# Fitting an antibody to a mixed surface on a DNA packaging protein

The site on this DNA packaging protein posed a problem of mixed chemistry. Its helices and loops placed leucine, alanine and aromatic side chains among glutamates, asparagines and basic residues. A binder had to cover the nonpolar groups while leaving the polar ones with partners or access to water.

Target sequence: MLTLELEEVKNRLRVDHDFDDDEILGLIQASEQEIQGAVSGYGKANTFYKGNALYNLAVINQVGHHYENRSITSQFAKHNVAPSSLALIQSLRGAYALWKSEGSNIE

Starting antibody Fv, with heavy-chain (VH) and light-chain (VL) variable domains: VH: EVQLVQSGAEVKKPGSSVKVSCKASGGIFRYYLMSWVRQAPGQGLEWMGGIIPILGTTNYAQKFQGRVTITADESTSTAYMELSSLRSEDTAVYYCARQSIVGGKSSNDAASWGQGTLVTVSS VL: NFMLTQPHSVSESPGKTVTISCTRSSGNIEYYDVYWYQQRPGSAPTTVIYRDDQRASGVPDRFSGSIDSSSNSASLTISGLKTEDEADYYCQSNTLLFKYVVFGGGTKLTVL

The two are predicted to dock like this:
Amino acid sequence: MLTLELEEVKNRLRVDHDFDDDEILGLIQASEQEIQGAVSGYGKANTFYKGNALYNLAVINQVGHHYENRSITSQFAKHNVAPSSLALIQSLRGAYALWKSEGSNIE
Amino acid sequence: EVQLVQSGAEVKKPGSSVKVSCKASGGIFRYYLMSWVRQAPGQGLEWMGGIIPILGTTNYAQKFQGRVTITADESTSTAYMELSSLRSEDTAVYYCARQSIVGGKSSNDAASWGQGTLVTVSS
Amino acid sequence: NFMLTQPHSVSESPGKTVTISCTRSSGNIEYYDVYWYQQRPGSAPTTVIYRDDQRASGVPDRFSGSIDSSSNSASLTISGLKTEDEADYYCQSNTLLFKYVVFGGGTKLTVL
Repeated sequence: MLTLELEEVKNRLRVDHDFDDDEILGLIQASEQEIQGAVSGYGKANTFYKGNALYNLAVINQVGHHYENRSITSQFAKHNVAPSSLALIQSLRGAYALWKSEGSNIE
Repeated sequence: EVQLVQSGAEVKKPGSSVKVSCKASGGIFRYYLMSWVRQAPGQGLEWMGGIIPILGTTNYAQKFQGRVTITADESTSTAYMELSSLRSEDTAVYYCARQSIVGGKSSNDAASWGQGTLVTVSS
Repeated sequence: NFMLTQPHSVSESPGKTVTISCTRSSGNIEYYDVYWYQQRPGSAPTTVIYRDDQRASGVPDRFSGSIDSSSNSASLTISGLKTEDEADYYCQSNTLLFKYVVFGGGTKLTVL
């Protein structure tokens, strides 16, 4: 399930047309899987990601990375994670550890 | 336990500035949006702006852009709001409010409110 | 940017159920968290519901929150109404990365 609005992502990418909508939606899906996989494993912590601004920013940066590099030849494709997303992934891992701890320590 | 404690009430003259503080206890300060919200007598809640330390961002409602400055000091867990060029219409109670931006399920992640700071601008 | 529209007032008898709506004017409400606040006269607001449907600590289970994506709205439902529930109620939501945060206009609940 997508956690980001297509139109808000397009606004952040400065895309003012609809021709790439299906591609951008696919990139959002792929980027969510990449970021979640690096933090918790995909599908393991869905409630942690909804409304999470660190996560939203990491996904947006990842989408932008793929969208801007879509014409680059395959020799550049091995770097699936944007440099700007790597720092956010580290911060998300810290926030995820806290989130797990708070869930355990409600009482 | 989260507590937000604001600085005391102020009486100001038109044209001056006011700076209100909000000290947070509990939680890891940088994981929160700290918002400033005002309420004129008999009126609803009006968002002025907010700061998110971990993102390094500060955002303002369009109505207040250019007159409000929001800052934070992570070492003291304190946020500040300064409103300049005060008018009589700025007489209101000013609240700070804090909410998690990293998605929590514990009671510590519920939004918290300061006690409010009355700012009176006498004409 | 966007608006959250609430009814200006609602009233209902003790023991009954009331629902307060909060309709988002643009953007899809399901992508952003909705918060509900209660404010009694002379007091600061307090949180009743956070993240759409989570009750804040100490809030009775007769308070519940929900989202209706088809109408782009959120609802606060209070069952078993008590006179102490008389207050102003505000919803809140945001845009991506909290560029804007918006409060609804508020709903005065009267328990007759």

Residues were numbered sequentially along each chain, not by an antibody convention. Every structure and every effect on binding was a computational prediction, not a measurement. Each mutant was built from the best design so far and compared with it.

## Heavy-chain L55G and D109E

Heavy-chain L55, in CDR-H2, grazed target A53, L54 and L57, while heavy-chain D109, in CDR-H3, sat near the like charge of target E102. With L55G and D109E introduced, predicted affinity fell sharply, and the starting design was retained.

The mutant could not be placed reliably on the target, so its contacts offered no explanation. Glycine removed a nonpolar side chain and glutamate preserved a possible repulsion, and either could have mattered.

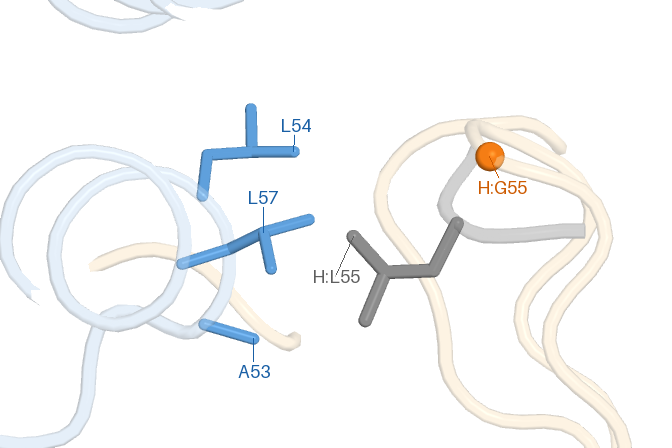
Heavy-chain L55G is shown near target A53, L54 and L57, with the old side chain gray, the new one orange and target residues blue. Throughout, dashed lines are the polar contacts of just the one model drawn; only those that persist from model to model count as bonds in the text.

## Light-chain Y31F

Light-chain Y31, in CDR-L1, rested against target T3, L4 and E5. The Y31F change was predicted to help binding, and this mutant became the best design so far.

Phenylalanine kept those contacts and added target L2. The tyrosine hydroxyl had shown no hydrogen bond to the target, so removing it probably made the ring easier to bury.

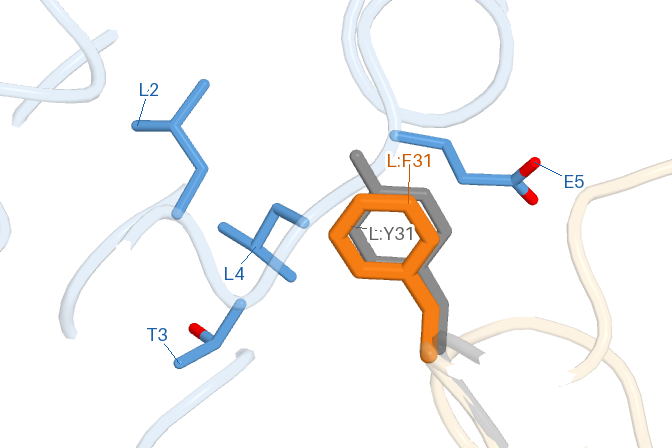
Light-chain Y31F is shown with target L2, T3, L4 and E5.

## Heavy-chain G103M and light-chain D33W

Heavy-chain G103, in CDR-H3, brushed target F48, N52 and W99, and light-chain D33, in CDR-L1, formed a salt bridge with target K50. With G103M and D33W made, recognition of the target was expected to deteriorate severely, and neither was kept.

Methionine lay against target F48 and W99, and tryptophan against target K50 and G51. The salt bridge disappeared, as did the contact of heavy-chain Y31 with target A95. The added bulk may have shifted the binder, though neither mutation could be singled out.

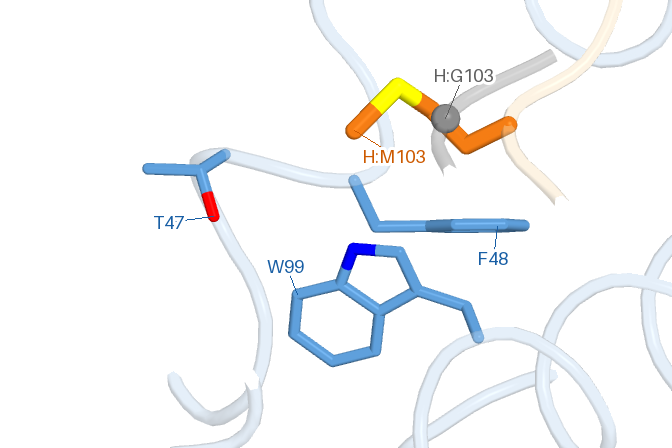
Heavy-chain G103M is shown with target T47, F48 and W99.

## Heavy-chain I101F

Heavy-chain I101, in CDR-H3, packed against target A53, and their backbones shared a hydrogen bond. In the prediction, the I101F mutant looked like a worse binder than the best design so far, and it was dropped.

Phenylalanine contacted target N52 and A53, but the backbone hydrogen bond was gone. The larger ring probably kept the two backbones from meeting at a suitable distance and angle.

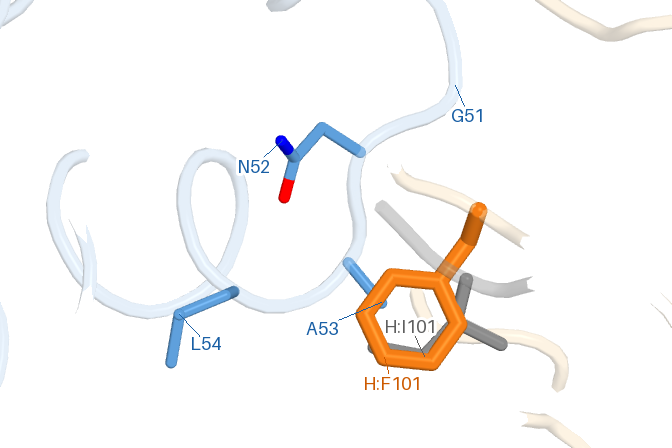
Heavy-chain I101F is shown with target G51, N52, A53 and L54.

## Light-chain F31Y and L97N

Light-chain F31 covered target L2 through E5, and light-chain L97, in CDR-L3, nestled among target R12, A53, N56, L57 and I60. For the mutant with F31Y and L97N, computed affinity was far lower than for the best design so far, which stayed in place.

No dependable arrangement of the complex emerged. F31Y undid an earlier gain, and asparagine plausibly added to the loss by bringing a polar amide to a largely nonpolar patch.

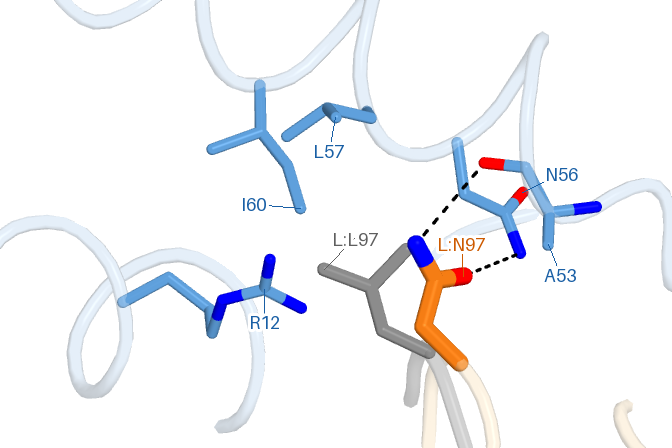
Light-chain L97N is shown with target R12, A53, N56, L57 and I60.

## Heavy-chain G27Y and N108D

Neither heavy-chain G27, in CDR-H1, nor heavy-chain N108, in CDR-H3, touched the target consistently. The complex bearing G27Y and N108D was predicted to be much looser than with the best design so far, and both were discarded.

The mutant's placement was uncertain, and contacts did not explain the loss. An altered loop shape was one possibility.

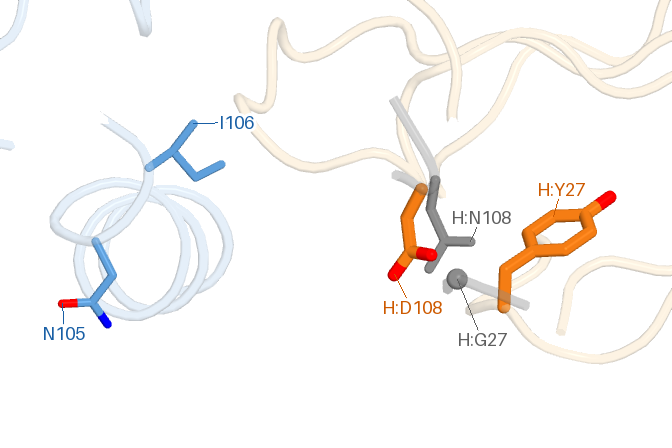
Heavy-chain N108D and G27Y are shown with target N105 and I106.

## Heavy-chain I101D and G104I

Heavy-chain I101 held target A53 through packing and a backbone hydrogen bond, while heavy-chain G104 only skimmed target W99. With I101D and G104I introduced, modelled affinity fell, and the pair was set aside.

Aspartate made no lasting contact, and isoleucine reached target L98. CDR-H3 gained hydrogen bonds to target K50 and N52, but heavy-chain Y31 left target A95 and L98. A carboxylate is costly to bury beside alanine, which may have rearranged the loop, though G104I could also have done so.

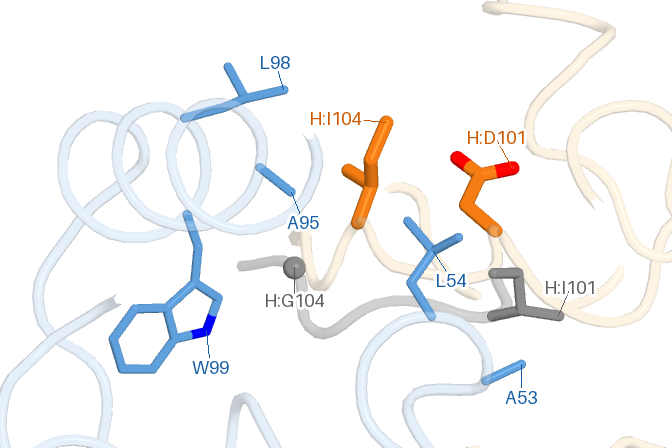
Heavy-chain I101D and G104I are shown with target A53, L54, A95, L98 and W99.

## Heavy-chain I101V and K105P, and light-chain E30G

In CDR-H3, heavy-chain I101 sat on target A53 and heavy-chain K105 on target W99. Light-chain E30, in CDR-L1, had only marginal contact with target K50. Together, I101V, K105P and E30G were predicted to help binding, and all were carried forward.

Valine preserved both the packing and the backbone hydrogen bond with target A53, which heavy-chain L55 now also packed against. Proline met target E102, and glycine remained at the fringe of target K50. The smaller valine may have fitted more easily, or proline may have stiffened the loop, but their effects were not separated.

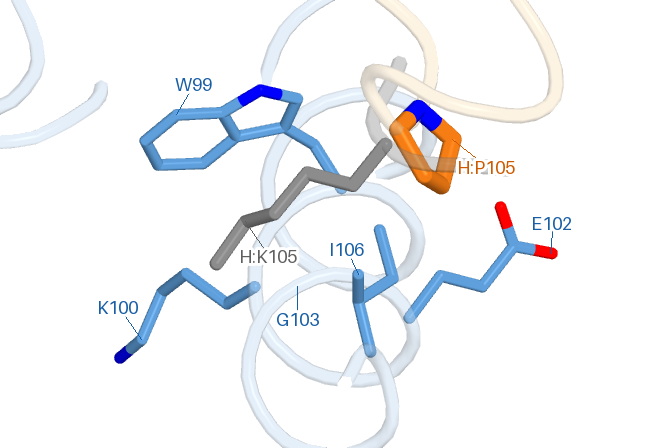
Heavy-chain K105P is shown with target W99, K100, E102, G103 and I106.

## Heavy-chain G103P and G104T

The backbone of heavy-chain G103 now hydrogen-bonded to target W99, which heavy-chain G104 touched lightly. With G103P and G104T made, recognition was expected to improve, and this mutant became the best design so far.

Proline traded that hydrogen bond for packing against target F48 and N52, while threonine still only grazed target W99. Heavy-chain L55 gained target L57, and heavy-chain Y31 lost target L98. Replacing adjacent glycines probably left the loop less flexibility to surrender on binding.

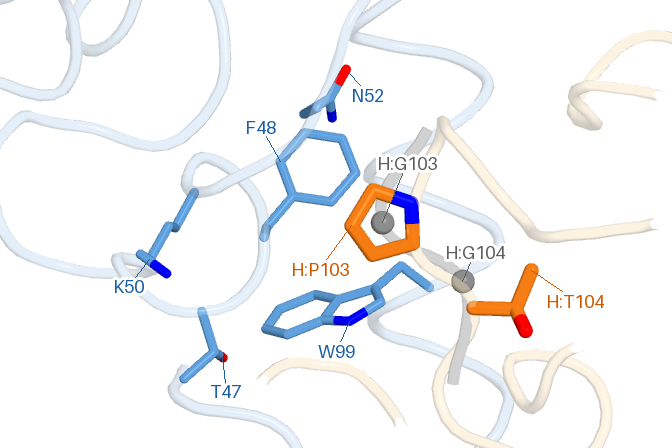
Heavy-chain G103P and G104T are shown with target T47, F48, K50, N52 and W99.

## Heavy-chain P103G and light-chain L97D

Heavy-chain P103 leaned on target F48 and N52, and light-chain L97 on target A53, N56, L57 and I60. As modelled, the mutant with P103G and L97D looked like a worse binder than the best design so far, and it was not kept.

Glycine made only glancing contacts. Aspartate formed a salt bridge with target R12, but lay near the like charge of target E8 and no longer covered target L57 or I60. The new ion pair apparently did not repay the packing lost at the two positions.

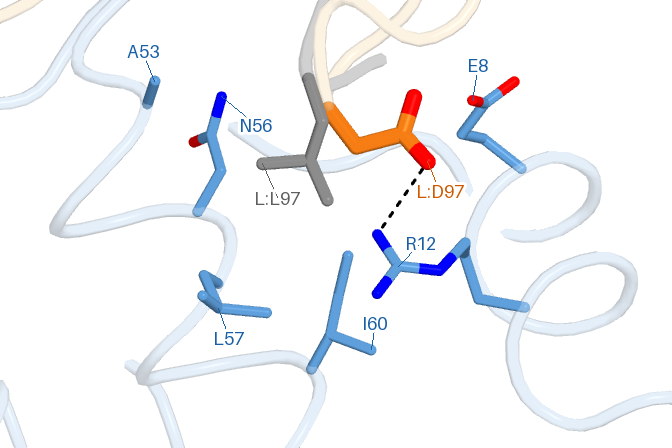
Light-chain L97D is shown with target E8, R12, A53, N56, L57 and I60.

## Heavy-chain V101I and light-chain F31Y

Heavy-chain V101 engaged target A53, and light-chain F31 spanned target L2 through E5. For the mutant with V101I and F31Y, predicted affinity was lower than for the best design so far, so valine and phenylalanine stayed.

Isoleucine kept valine's interactions, whereas tyrosine lost target L2 and T3. Contacts around target A53 and L54 also shifted. The result agreed with the earlier preference for phenylalanine, but left the contribution of V101I unresolved.

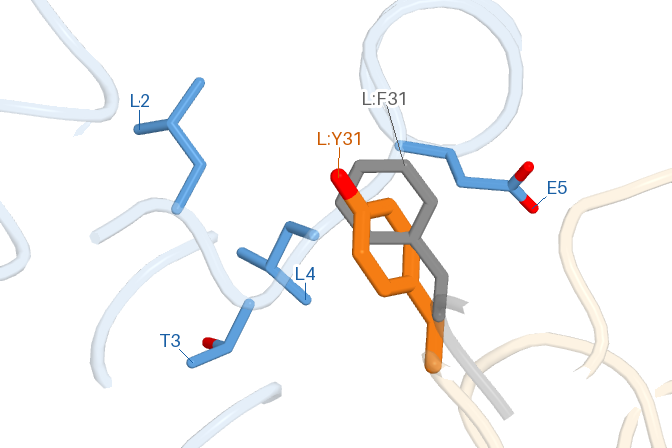
Light-chain F31Y is shown with target L2, T3, L4 and E5.

## Light-chain D33N and L96H

Light-chain D33 paired with the charge of target K50, and light-chain L96, in CDR-L3, lay against target E8, N56 and I60. The complex bearing D33N and L96H was predicted to be tighter, and this mutant became the best design so far.

Asparagine gave up the salt bridge and merely skirted target K50 and G51. Histidine packed against target L4, E5, E8 and N56, and hydrogen-bonded to N56 and the backbone of E5. Its own backbone bonded to target E8 and N56, while light-chain Y32 and T95 gained packing against target E8. This polar network plausibly outweighed the lost salt bridge, although neither mutation was tried alone.

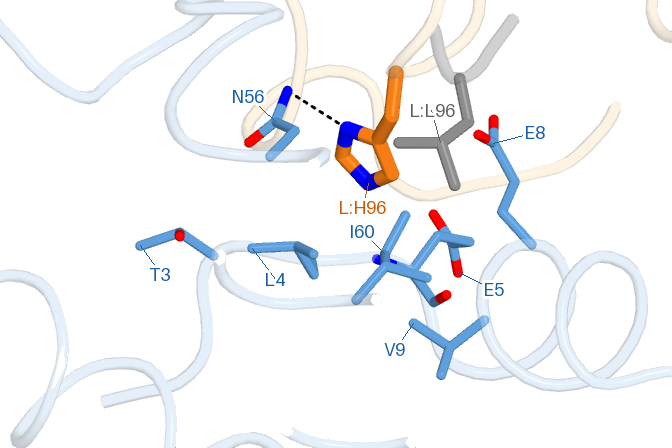
Light-chain L96H is shown with target T3, L4, E5, E8, V9, N56 and I60.

## Heavy-chain P105R and light-chain T95D

Heavy-chain P105 contacted target L98 and E102, and light-chain T95, in CDR-L3, contacted target E8. With P105R and T95D made, recognition was expected to continue largely unaltered, and the best design so far was retained.

Arginine stretched across target W99, E102, G103 and I106, with a backbone hydrogen bond to E102. Aspartate put a negative charge beside target E8, and light-chain H96 lost a hydrogen bond to target N56. Gains and losses may have cancelled.

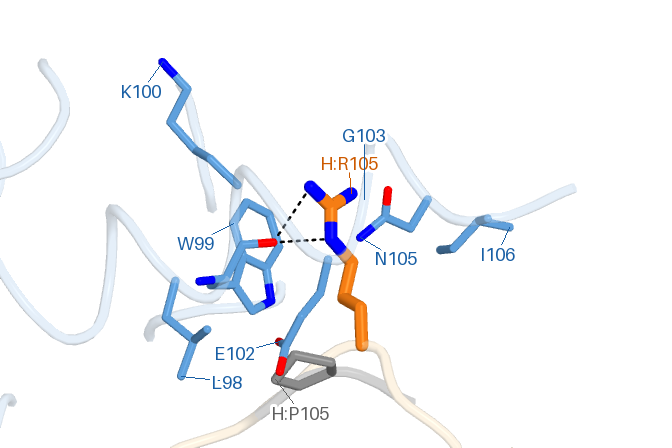
Heavy-chain P105R is shown with target L98, W99, K100, E102, G103, N105 and I106.

## Heavy-chain P103G, and light-chain H96L and L97D

Heavy-chain P103 met target F48 and N52, light-chain H96 bonded to target E5, E8 and N56, and light-chain L97 covered target R12, N56, L57 and I60. The mutant with P103G, H96L and L97D looked, by computation, like a worse binder than the best design so far, and it was dropped.

Glycine again made only faint contact. Leucine retained the backbone bonds to target E8 and N56 but lacked histidine's side-chain bonds. Aspartate once more paired with target R12 beside target E8, which seemingly could not offset the combined losses.

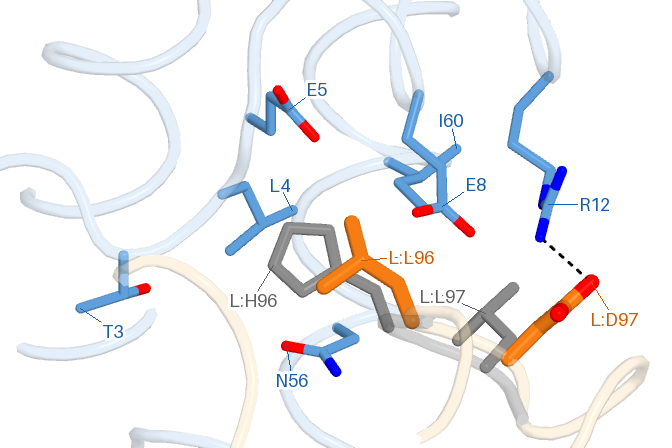
Light-chain H96L and L97D are shown with target T3, L4, E5, E8, R12, N56 and I60.

## Heavy-chain T104W and light-chain H96K

Heavy-chain T104 scarcely reached target W99, whereas light-chain H96 was surrounded by target L4, E5, E8 and N56. With T104W and H96K introduced, predicted affinity fell steeply, and neither was adopted.

Tryptophan rested on target L98. Lysine hydrogen-bonded to the backbone of target T3 and kept a backbone bond to target N56, but lost histidine's other hydrogen bonds and formed no salt bridge. Light-chain L97 also lost target I60. Geometry may have mattered more than charge here, though the bulky tryptophan could equally have been responsible.

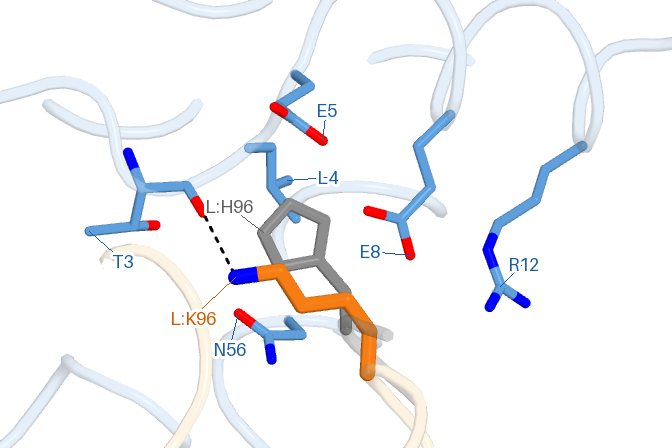
Light-chain H96K is shown with target T3, L4, E5, E8, R12 and N56.

## Heavy-chain A111S

Heavy-chain A111, near the end of CDR-H3, had no persistent contact with the target. The complex bearing A111S was predicted to be about as tight as with the best design so far, and alanine was retained.

Serine likewise made no lasting contact, so its hydroxyl probably had little influence on the interface.

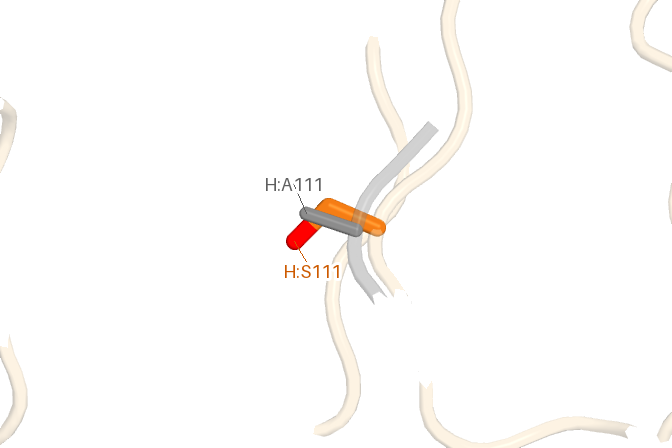
Heavy-chain A111S is shown with no target residue close enough to be drawn.

## The final design

The overall best design carried heavy-chain I101V, G103P, G104T and K105P with light-chain E30G, Y31F, D33N and L96H. It was predicted to bind far better than the starting design, and its interface was modelled with confidence.

Final sequence: VH: EVQLVQSGAEVKKPGSSVKVSCKASGGIFRYYLMSWVRQAPGQGLEWMGGIIPILGTTNYAQKFQGRVTITADESTSTAYMELSSLRSEDTAVYYCARQSVVPTPSSNDAASWGQGTLVTVSS VL: NFMLTQPHSVSESPGKTVTISCTRSSGNIGFYNVYWYQQRPGSAPTTVIYRDDQRASGVPDRFSGSIDSSSNSASLTISGLKTEDEADYYCQSNTHLFKYVVFGGGTKLTVL

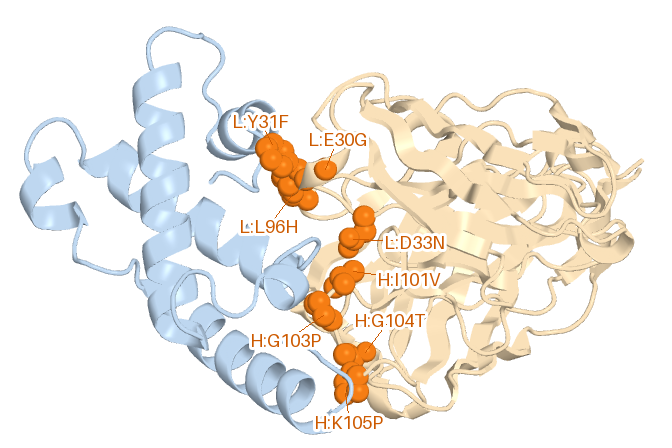
The final complex is shown with the target pale blue, the binder pale orange and the side chains that differ from the start as orange spheres.

## What this target wanted from a binder

On the light chain, the predictions favored phenylalanine over tyrosine at position 31, against target L2 through E5, the only gain traced to a single mutation. They also favored designs with a hydrogen-bonding histidine at light-chain 96, among target E5, E8 and N56, and a nonpolar leucine at light-chain 97, over target L57 and I60. Light-chain N28 and Y32 supplied further hydrogen bonds to the target's glutamates, and light-chain D52 maintained a salt bridge with target K50.

On the heavy chain, the predictions favored a branched aliphatic residue at position 101 that preserved the backbone hydrogen bond to target A53. Nonpolar heavy-chain I54, L55 and V102 completed the cover of target A53 and L54. The preferred stretch at heavy-chain 103 to 105 was a presumably stiffer proline, threonine and proline, touching target F48, N52, L98 and E102.

The predictions argued directly against phenylalanine at heavy-chain 101. Other warnings came from combined mutations and were less certain: aspartate at heavy-chain 101, glycine at heavy-chain 55, large side chains at heavy-chain 103 or 104 or light-chain 33, lysine at light-chain 96, and asparagine or aspartate at light-chain 97. Heavy-chain G27Y with N108D was also disfavored, so even loop positions without steady target contacts called for care.